# Design review: a nanobody against a bacterial RraB domain protein

This site asks a binder to cover hydrophobic side chains while also accommodating nearby carboxylates and backbone groups, which are costly to bury without polar partners. It spans helix, strand and loop surfaces of a bacterial Regulator of ribonuclease activity B (RraB) domain-containing protein. All structures and binding effects described here are computed, not measured.

Target sequence: MISLQSLHDLFENMRSAPQVDVSARLLWGYFFFGETSEPLELLAEELERLGYTVVRLELTDDEFSYVLHVELIEHHTPQSLFDRNSELEALAAVHEGISYDGMDVGPVS

Starting nanobody (VHH): QVQLQESGGGLVQAGGSLRLSCAASGSRRLRVQRGWYRQAPGKQRELVAVILGSFLVYADSVKGRFTISRDNAKNTVYLQMDSLRPEDTAVYYCNAEDLSPGYEDYWGQGTQVTVSS

Numbering is sequential along each chain and follows no antibody scheme. Each mutant is compared with the parent sequence, meaning the best design at that point, and every change is in the binder.

## CDR2 and the target's strand and loops

With Phe55Arg/Leu56Arg, predicted affinity declines steeply from the parent sequence, which is kept. Binder Phe55 lies against target Gln19, Val20, Val105, Gly106 and Pro107, while binder Leu56 only grazes Gln19. The mutant cannot be placed reliably. Putting charge on a largely nonpolar patch is a plausible cause, though the changes cannot be separated.

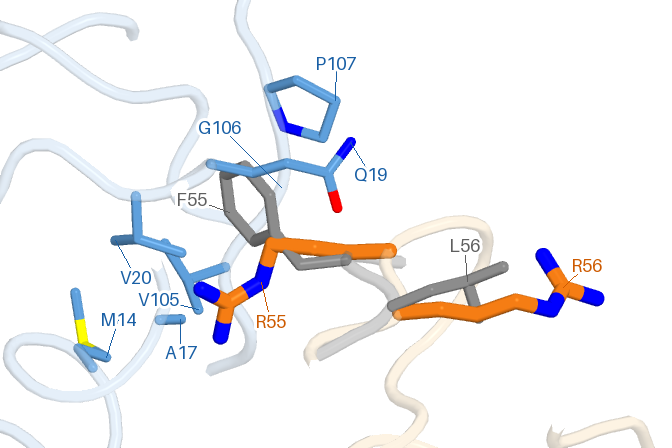
Phe55Arg/Leu56Arg laid onto the earlier pose, with old side chains gray, new ones orange and target residues, including Gln19, Val20 and Val105, blue. These views use one predicted model apiece and draw its polar contacts as dashes; some don't hold up in repeat predictions, and the text doesn't count them.

The Gly53Val/Phe55Ser mutant is predicted to be an impaired binder and is dropped. In the parent, binder Gly53 sits lightly against target Asp104 and Val105. The mutant has no dependable pose, but serine lacks the ring's broad surface, and valine may crowd the target strand.

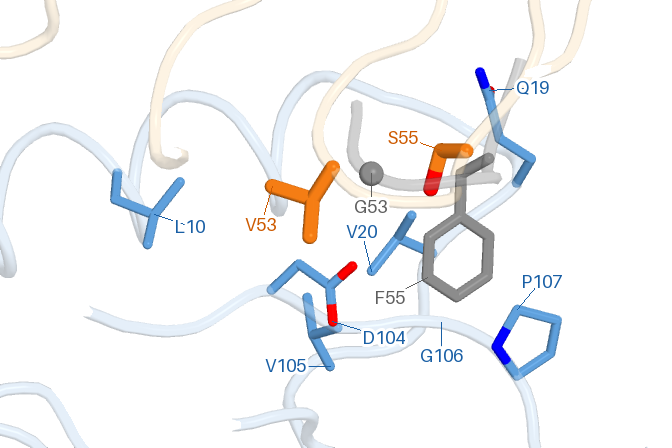
Gly53Val/Phe55Ser with target Val20, Asp104, Val105 and Pro107.

## CDR3 and the target's amino terminus

The binder with Leu99Gly/Ser100Arg is expected to bind less avidly than the parent sequence, which stays. Binder Leu99 rests on target Ile2, Leu10 and Met103, whereas Ser100 has no lasting partner. The mutant's placement is uncertain, so loss of this hydrophobic contact is only a likely explanation.

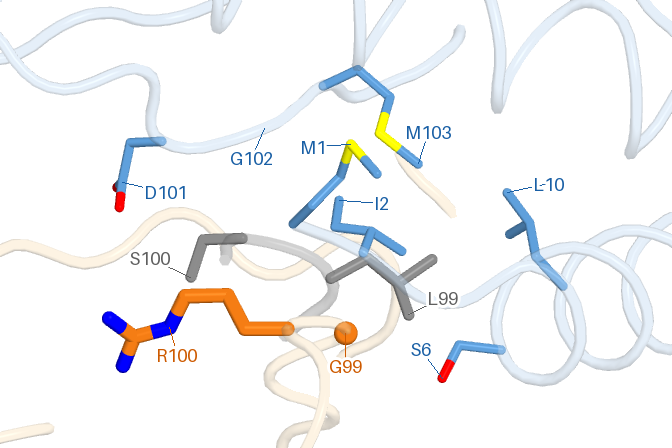
Leu99Gly/Ser100Arg with target Ile2, Leu10 and Met103.

## Around the target's acidic residues

With Arg28Thr, predicted binding improves, and the change is carried forward. Arg28 in CDR1 forms a salt bridge with target Asp62, while threonine makes no persistent contact. The contacts do not explain the gain, although a salt bridge does not always repay the cost of desolvating and ordering its partners.

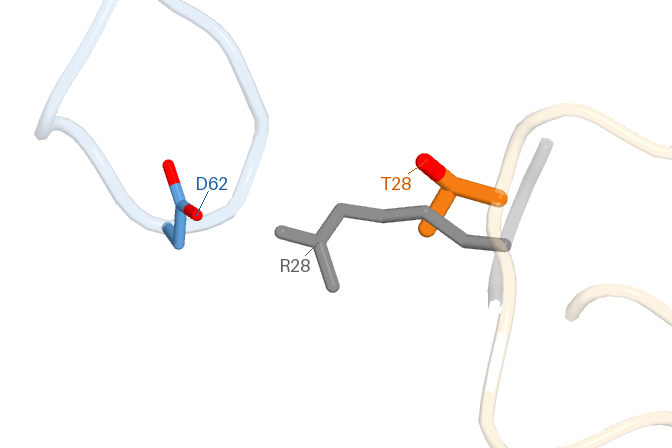
Arg28Thr with target Asp62.

As for Ser54Arg/Asp98Thr, the binder ends up binding far better in the prediction, and both changes join the parent sequence. Binder Ser54 offers only a backbone-to-backbone hydrogen bond with target Val105. Arginine keeps it, lies along target Leu27 and Asp104 to Gly106, hydrogen-bonds to the Leu27 backbone, and forms salt bridges with Glu71 and Asp104. Binder Tyr103 also gains contact with target Leu10.

Position 98 has no steady target partner before or after. The contacts therefore point to arginine, whose long, cationic side chain suits these acidic strands, but a contribution from Asp98Thr cannot be excluded.

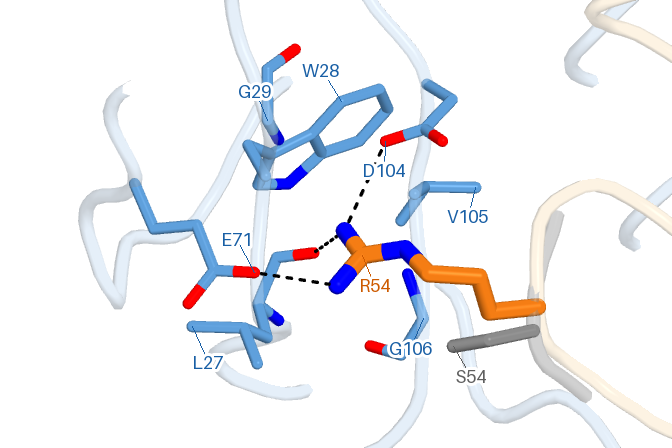
Ser54Arg with target Leu27, Glu71, Asp104 and Val105.

## The target helix and its flanking surfaces

Carrying Phe55Asp/Tyr103Gly, the modelled complex appears far less stable, and the mutant is set aside. In the parent, binder Phe55 covers target Val20, Leu26 and Val105 to Pro107. Binder Tyr103 lies along target Ser6, Asp9 and Leu10, with hydrogen bonds to Ser6 and Asn13. No credible pose emerges without these rings, and either loss could be responsible.

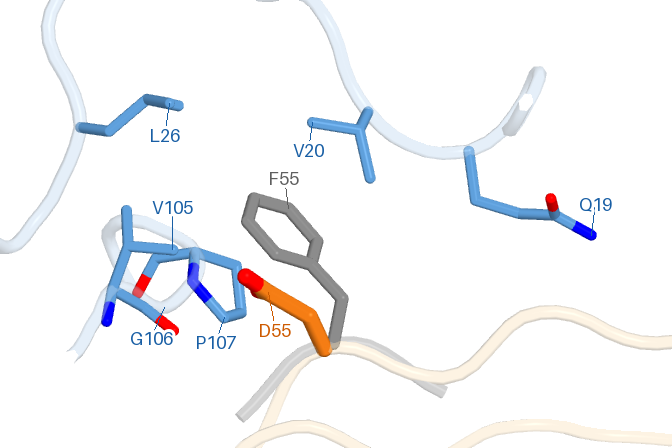
Phe55Asp laid onto the earlier pose, with target Val20, Leu26, Val105 and Pro107.

For Ser100Gly/Pro101Ser, computed affinity improves over the parent sequence, and both changes are retained. Neither original residue holds a steady target contact. Afterwards, binder Ser101 just brushes target Ser6, Gly100 remains free, and binder Leu99 loses contact with target Leu10. These contacts do not account for the gain; a more flexible CDR3 may settle with less strain.

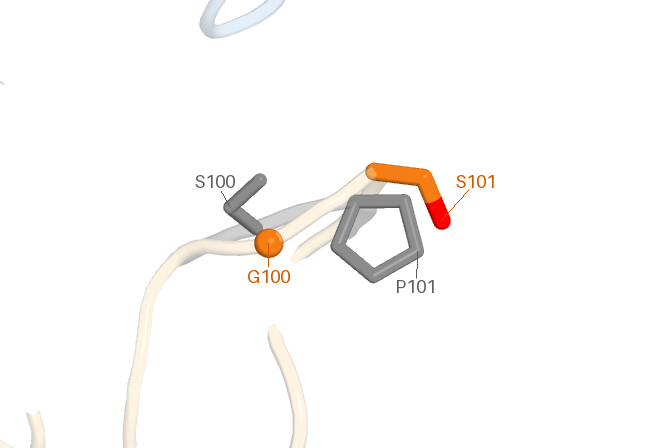
Ser100Gly/Pro101Ser, with no target residue close enough to be drawn.

The Tyr103Phe mutant is predicted to be a severely impaired binder, so tyrosine stays. Phenylalanine preserves the backbone hydrogen bond to target Ser6 and the contact with Asp9, but loses the hydrogen bond to Asn13 and leans on Ser6 in place of Leu10. Since only a hydroxyl is removed, that group probably both engages the target's Asn13 and positions the ring on the helix.

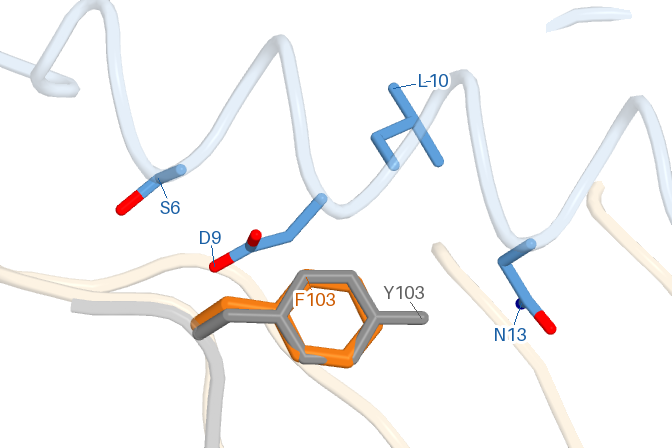
Tyr103Phe with target Ser6, Asp9, Leu10 and Asn13.

The binder with Leu99Phe is expected to bind more avidly and becomes the parent sequence. Leucine at this stage reaches only target Ile2 and Ser6. Phenylalanine keeps these and adds Leu7, Leu10 and Met103, suggesting that the larger side chain better fills the hydrophobic space between the target's helix and strand.

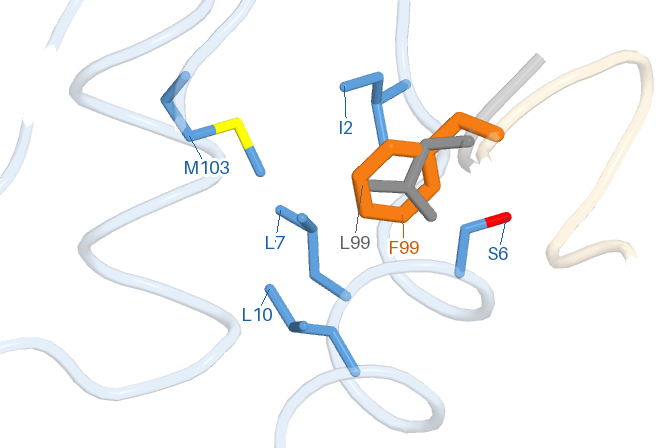
Leu99Phe with target Ile2, Ser6, Leu7, Leu10 and Met103.

With Phe55Ile, predicted binding suffers greatly, and the change is discarded. Isoleucine still meets target Val20, Val105 and Gly106 but misses Leu26 and Pro107. Elsewhere, binder Arg31 loses its hydrogen bond to the target Asp101 backbone, and binder Leu52 and Glu97 lose their interactions with target Asn13. Hydrophobicity alone seems insufficient here: the ring's reach and flat shape may help seat the whole binder.

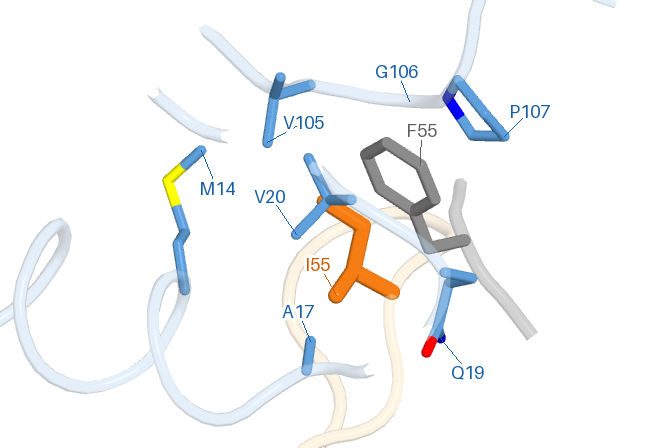
Phe55Ile with target Val20, Val105, Gly106 and Pro107.

As for Val57Ala/Phe99Leu, modelled binding ends up far worse, and the parent sequence stands. Binder Val57 sits against target Ala17, Pro18 and Gln19, whereas alanine scarcely reaches Gln19. Leucine at 99 gives up target Leu7, Leu10 and Met103, and binder Leu52 loses contact with target Asn13. The reversion undoes an earlier gain, and the size of the drop suggests that shortening Val57 adds to the cost.

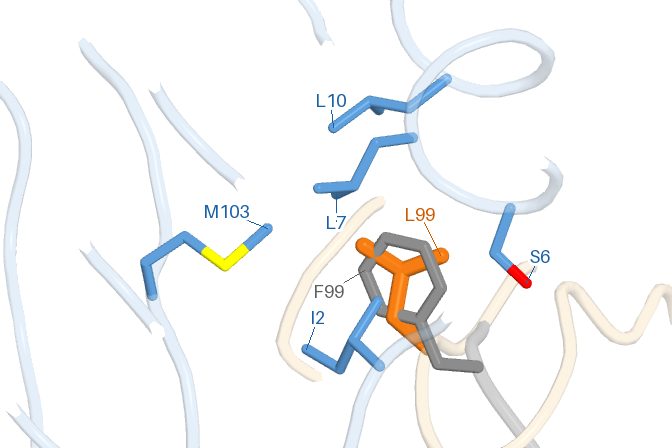
Phe99Leu with target Ile2, Leu7, Leu10 and Met103.

## CDR1 and CDR2 along the target strands

Carrying Arg31Ile, the predicted complex appears less stable, so arginine is kept. Binder Arg31 lies against target Phe31 and engages Asp101 through both a salt bridge and a hydrogen bond to its backbone. Isoleucine makes no lasting contact, presumably for lack of length and charge. The hydrogen bond from binder Gln33 to target Asn13 also disappears.

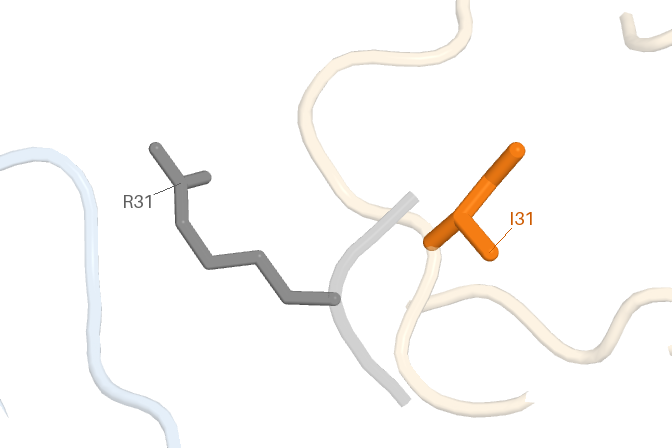
Arg31Ile with the old binder laid onto the new pose and no target residue close enough to be drawn.

For Leu52Asp/Arg54Ile, computed affinity declines sharply, and neither change is kept. Binder Leu52 contacts target Asn13 and Met14, while Arg54 pairs with target Glu71 and Asp104. The mutant has no trustworthy pose. Isoleucine cannot form those salt bridges, and aspartate is a poor match for methionine, so either change could contribute.

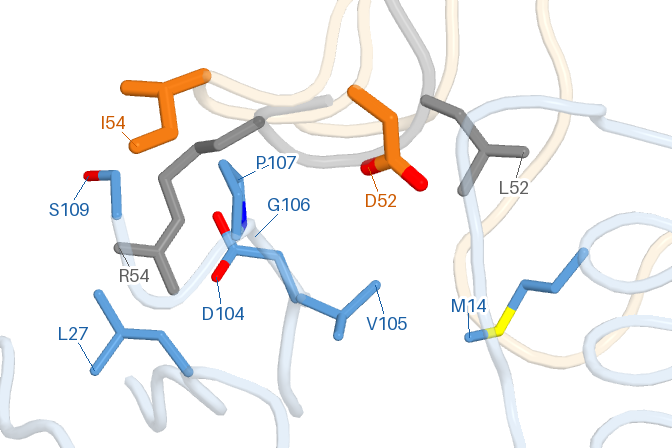
Leu52Asp/Arg54Ile laid onto the earlier pose, with target Met14, Leu27 and Asp104.

The Gly53Ser/Tyr58Ser mutant is predicted to be a much poorer binder and is dropped. Where glycine only skims target Asp104 and Val105, Ser53 presses against Val105 and hydrogen-bonds to its backbone. Binder position 58 keeps its backbone hydrogen bond to target Gln19. The contacts leave the loss unexplained; CDR2 may depend on glycine's backbone freedom or on support from the tyrosine ring.

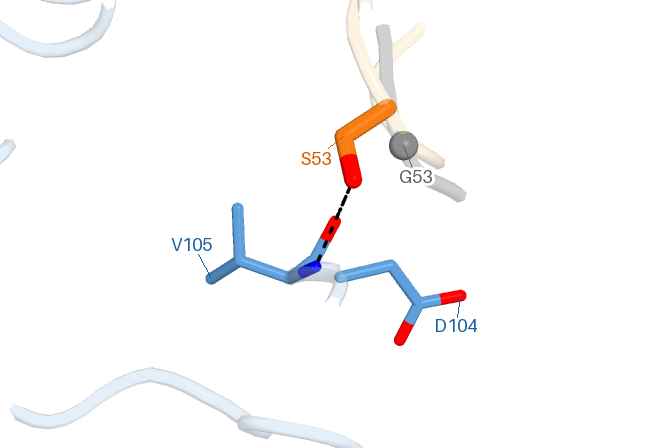
Gly53Ser with target Asp104 and Val105.

## Polar contacts on the strands and helix

The binder with Arg54Lys/Glu97Phe is expected to bind far less avidly than the parent sequence, which is retained. Lysine keeps the salt bridge to target Glu71 and the backbone bond to Val105, but loses arginine's interactions with Leu27, Asp104 and Gly106. Phenylalanine at 97 trades a hydrogen bond to target Asn13 for a glancing contact, and binder Tyr103 leaves target Leu10. Charge alone does not reproduce arginine's contacts, though the penalty may come from either change.

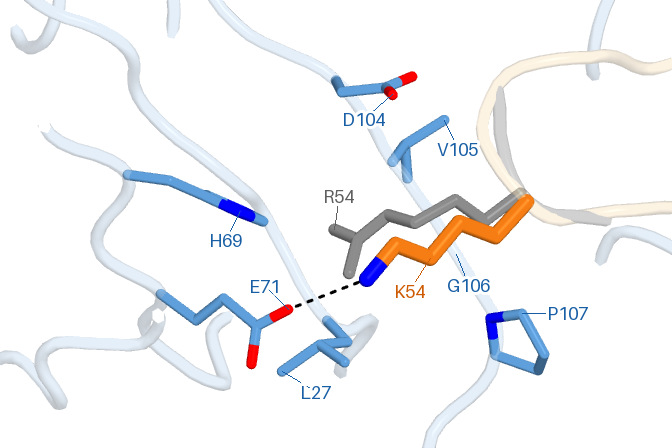
Arg54Lys with target Leu27, Glu71, Asp104 and Val105.

With Tyr103Arg, predicted binding suffers heavily, and the change is not adopted. Arginine lies against target Asp9 and forms a salt bridge with it, but abandons tyrosine's interactions with Ser6, Leu10 and Asn13. Binder Gln33 also loses its bond to target Asn13, and binder Phe99 its contact with target Leu7. The new ion pair apparently cannot replace a ring and hydroxyl that fit the helix.

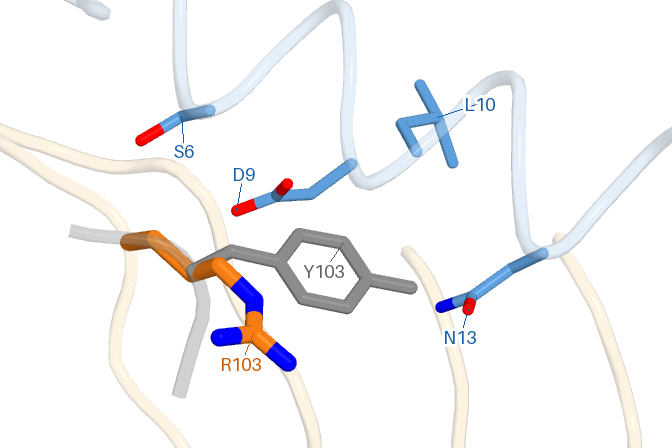
Tyr103Arg with target Ser6, Asp9, Leu10 and Asn13.

## The whole interface

The best design carries Arg28Thr/Ser54Arg/Asp98Thr/Leu99Phe/Ser100Gly/Pro101Ser. It is predicted to bind far better than the starting nanobody, and its interface is modelled with confidence.

Final sequence: QVQLQESGGGLVQAGGSLRLSCAASGSTRLRVQRGWYRQAPGKQRELVAVILGRFLVYADSVKGRFTISRDNAKNTVYLQMDSLRPEDTAVYYCNAETFGSGYEDYWGQGTQVTVSS

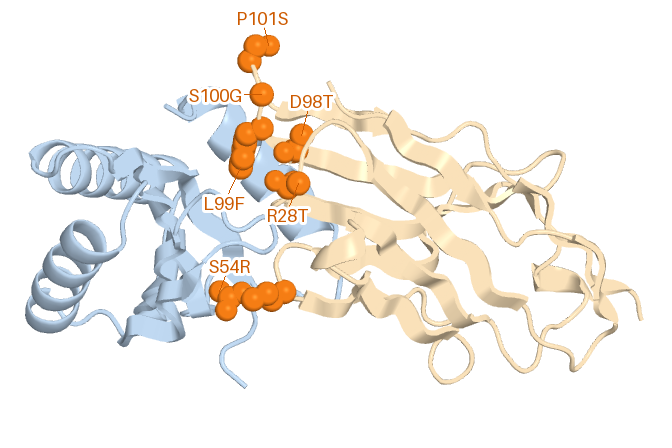
The final complex, with the target pale blue, the binder pale orange and side chains that differ from the start as orange spheres.

The predictions favor aromatic side chains at binder positions 55, 99 and 103. Phe55 spans the target patch around Val20, Leu26 and Pro107, Phe99 fills the space by target Ile2, Leu7, Leu10 and Met103, and Tyr103 follows the helix and hydrogen-bonds to target Asn13. Single changes support each choice.

Toward the acidic strands, they favor arginine: binder Arg31 for target Asp101, and binder Arg54 for target Glu71 and Asp104, although position 54 is only ever changed alongside another. Evidence is similarly indirect for keeping the binder's hydrophobic Leu52 and Val57, polar Glu97, and Gly53 and Tyr58. Thr28 and the Gly100/Ser101 pair are favored despite making little or no target contact.

The predictions argue against smaller or charged replacements for the aromatic residues, removing the Tyr103 hydroxyl, and replacing Arg31 or Arg54. A salt bridge is not sufficient reason to choose a residue: the charges favored here also lie against the target and hydrogen-bond to its backbone.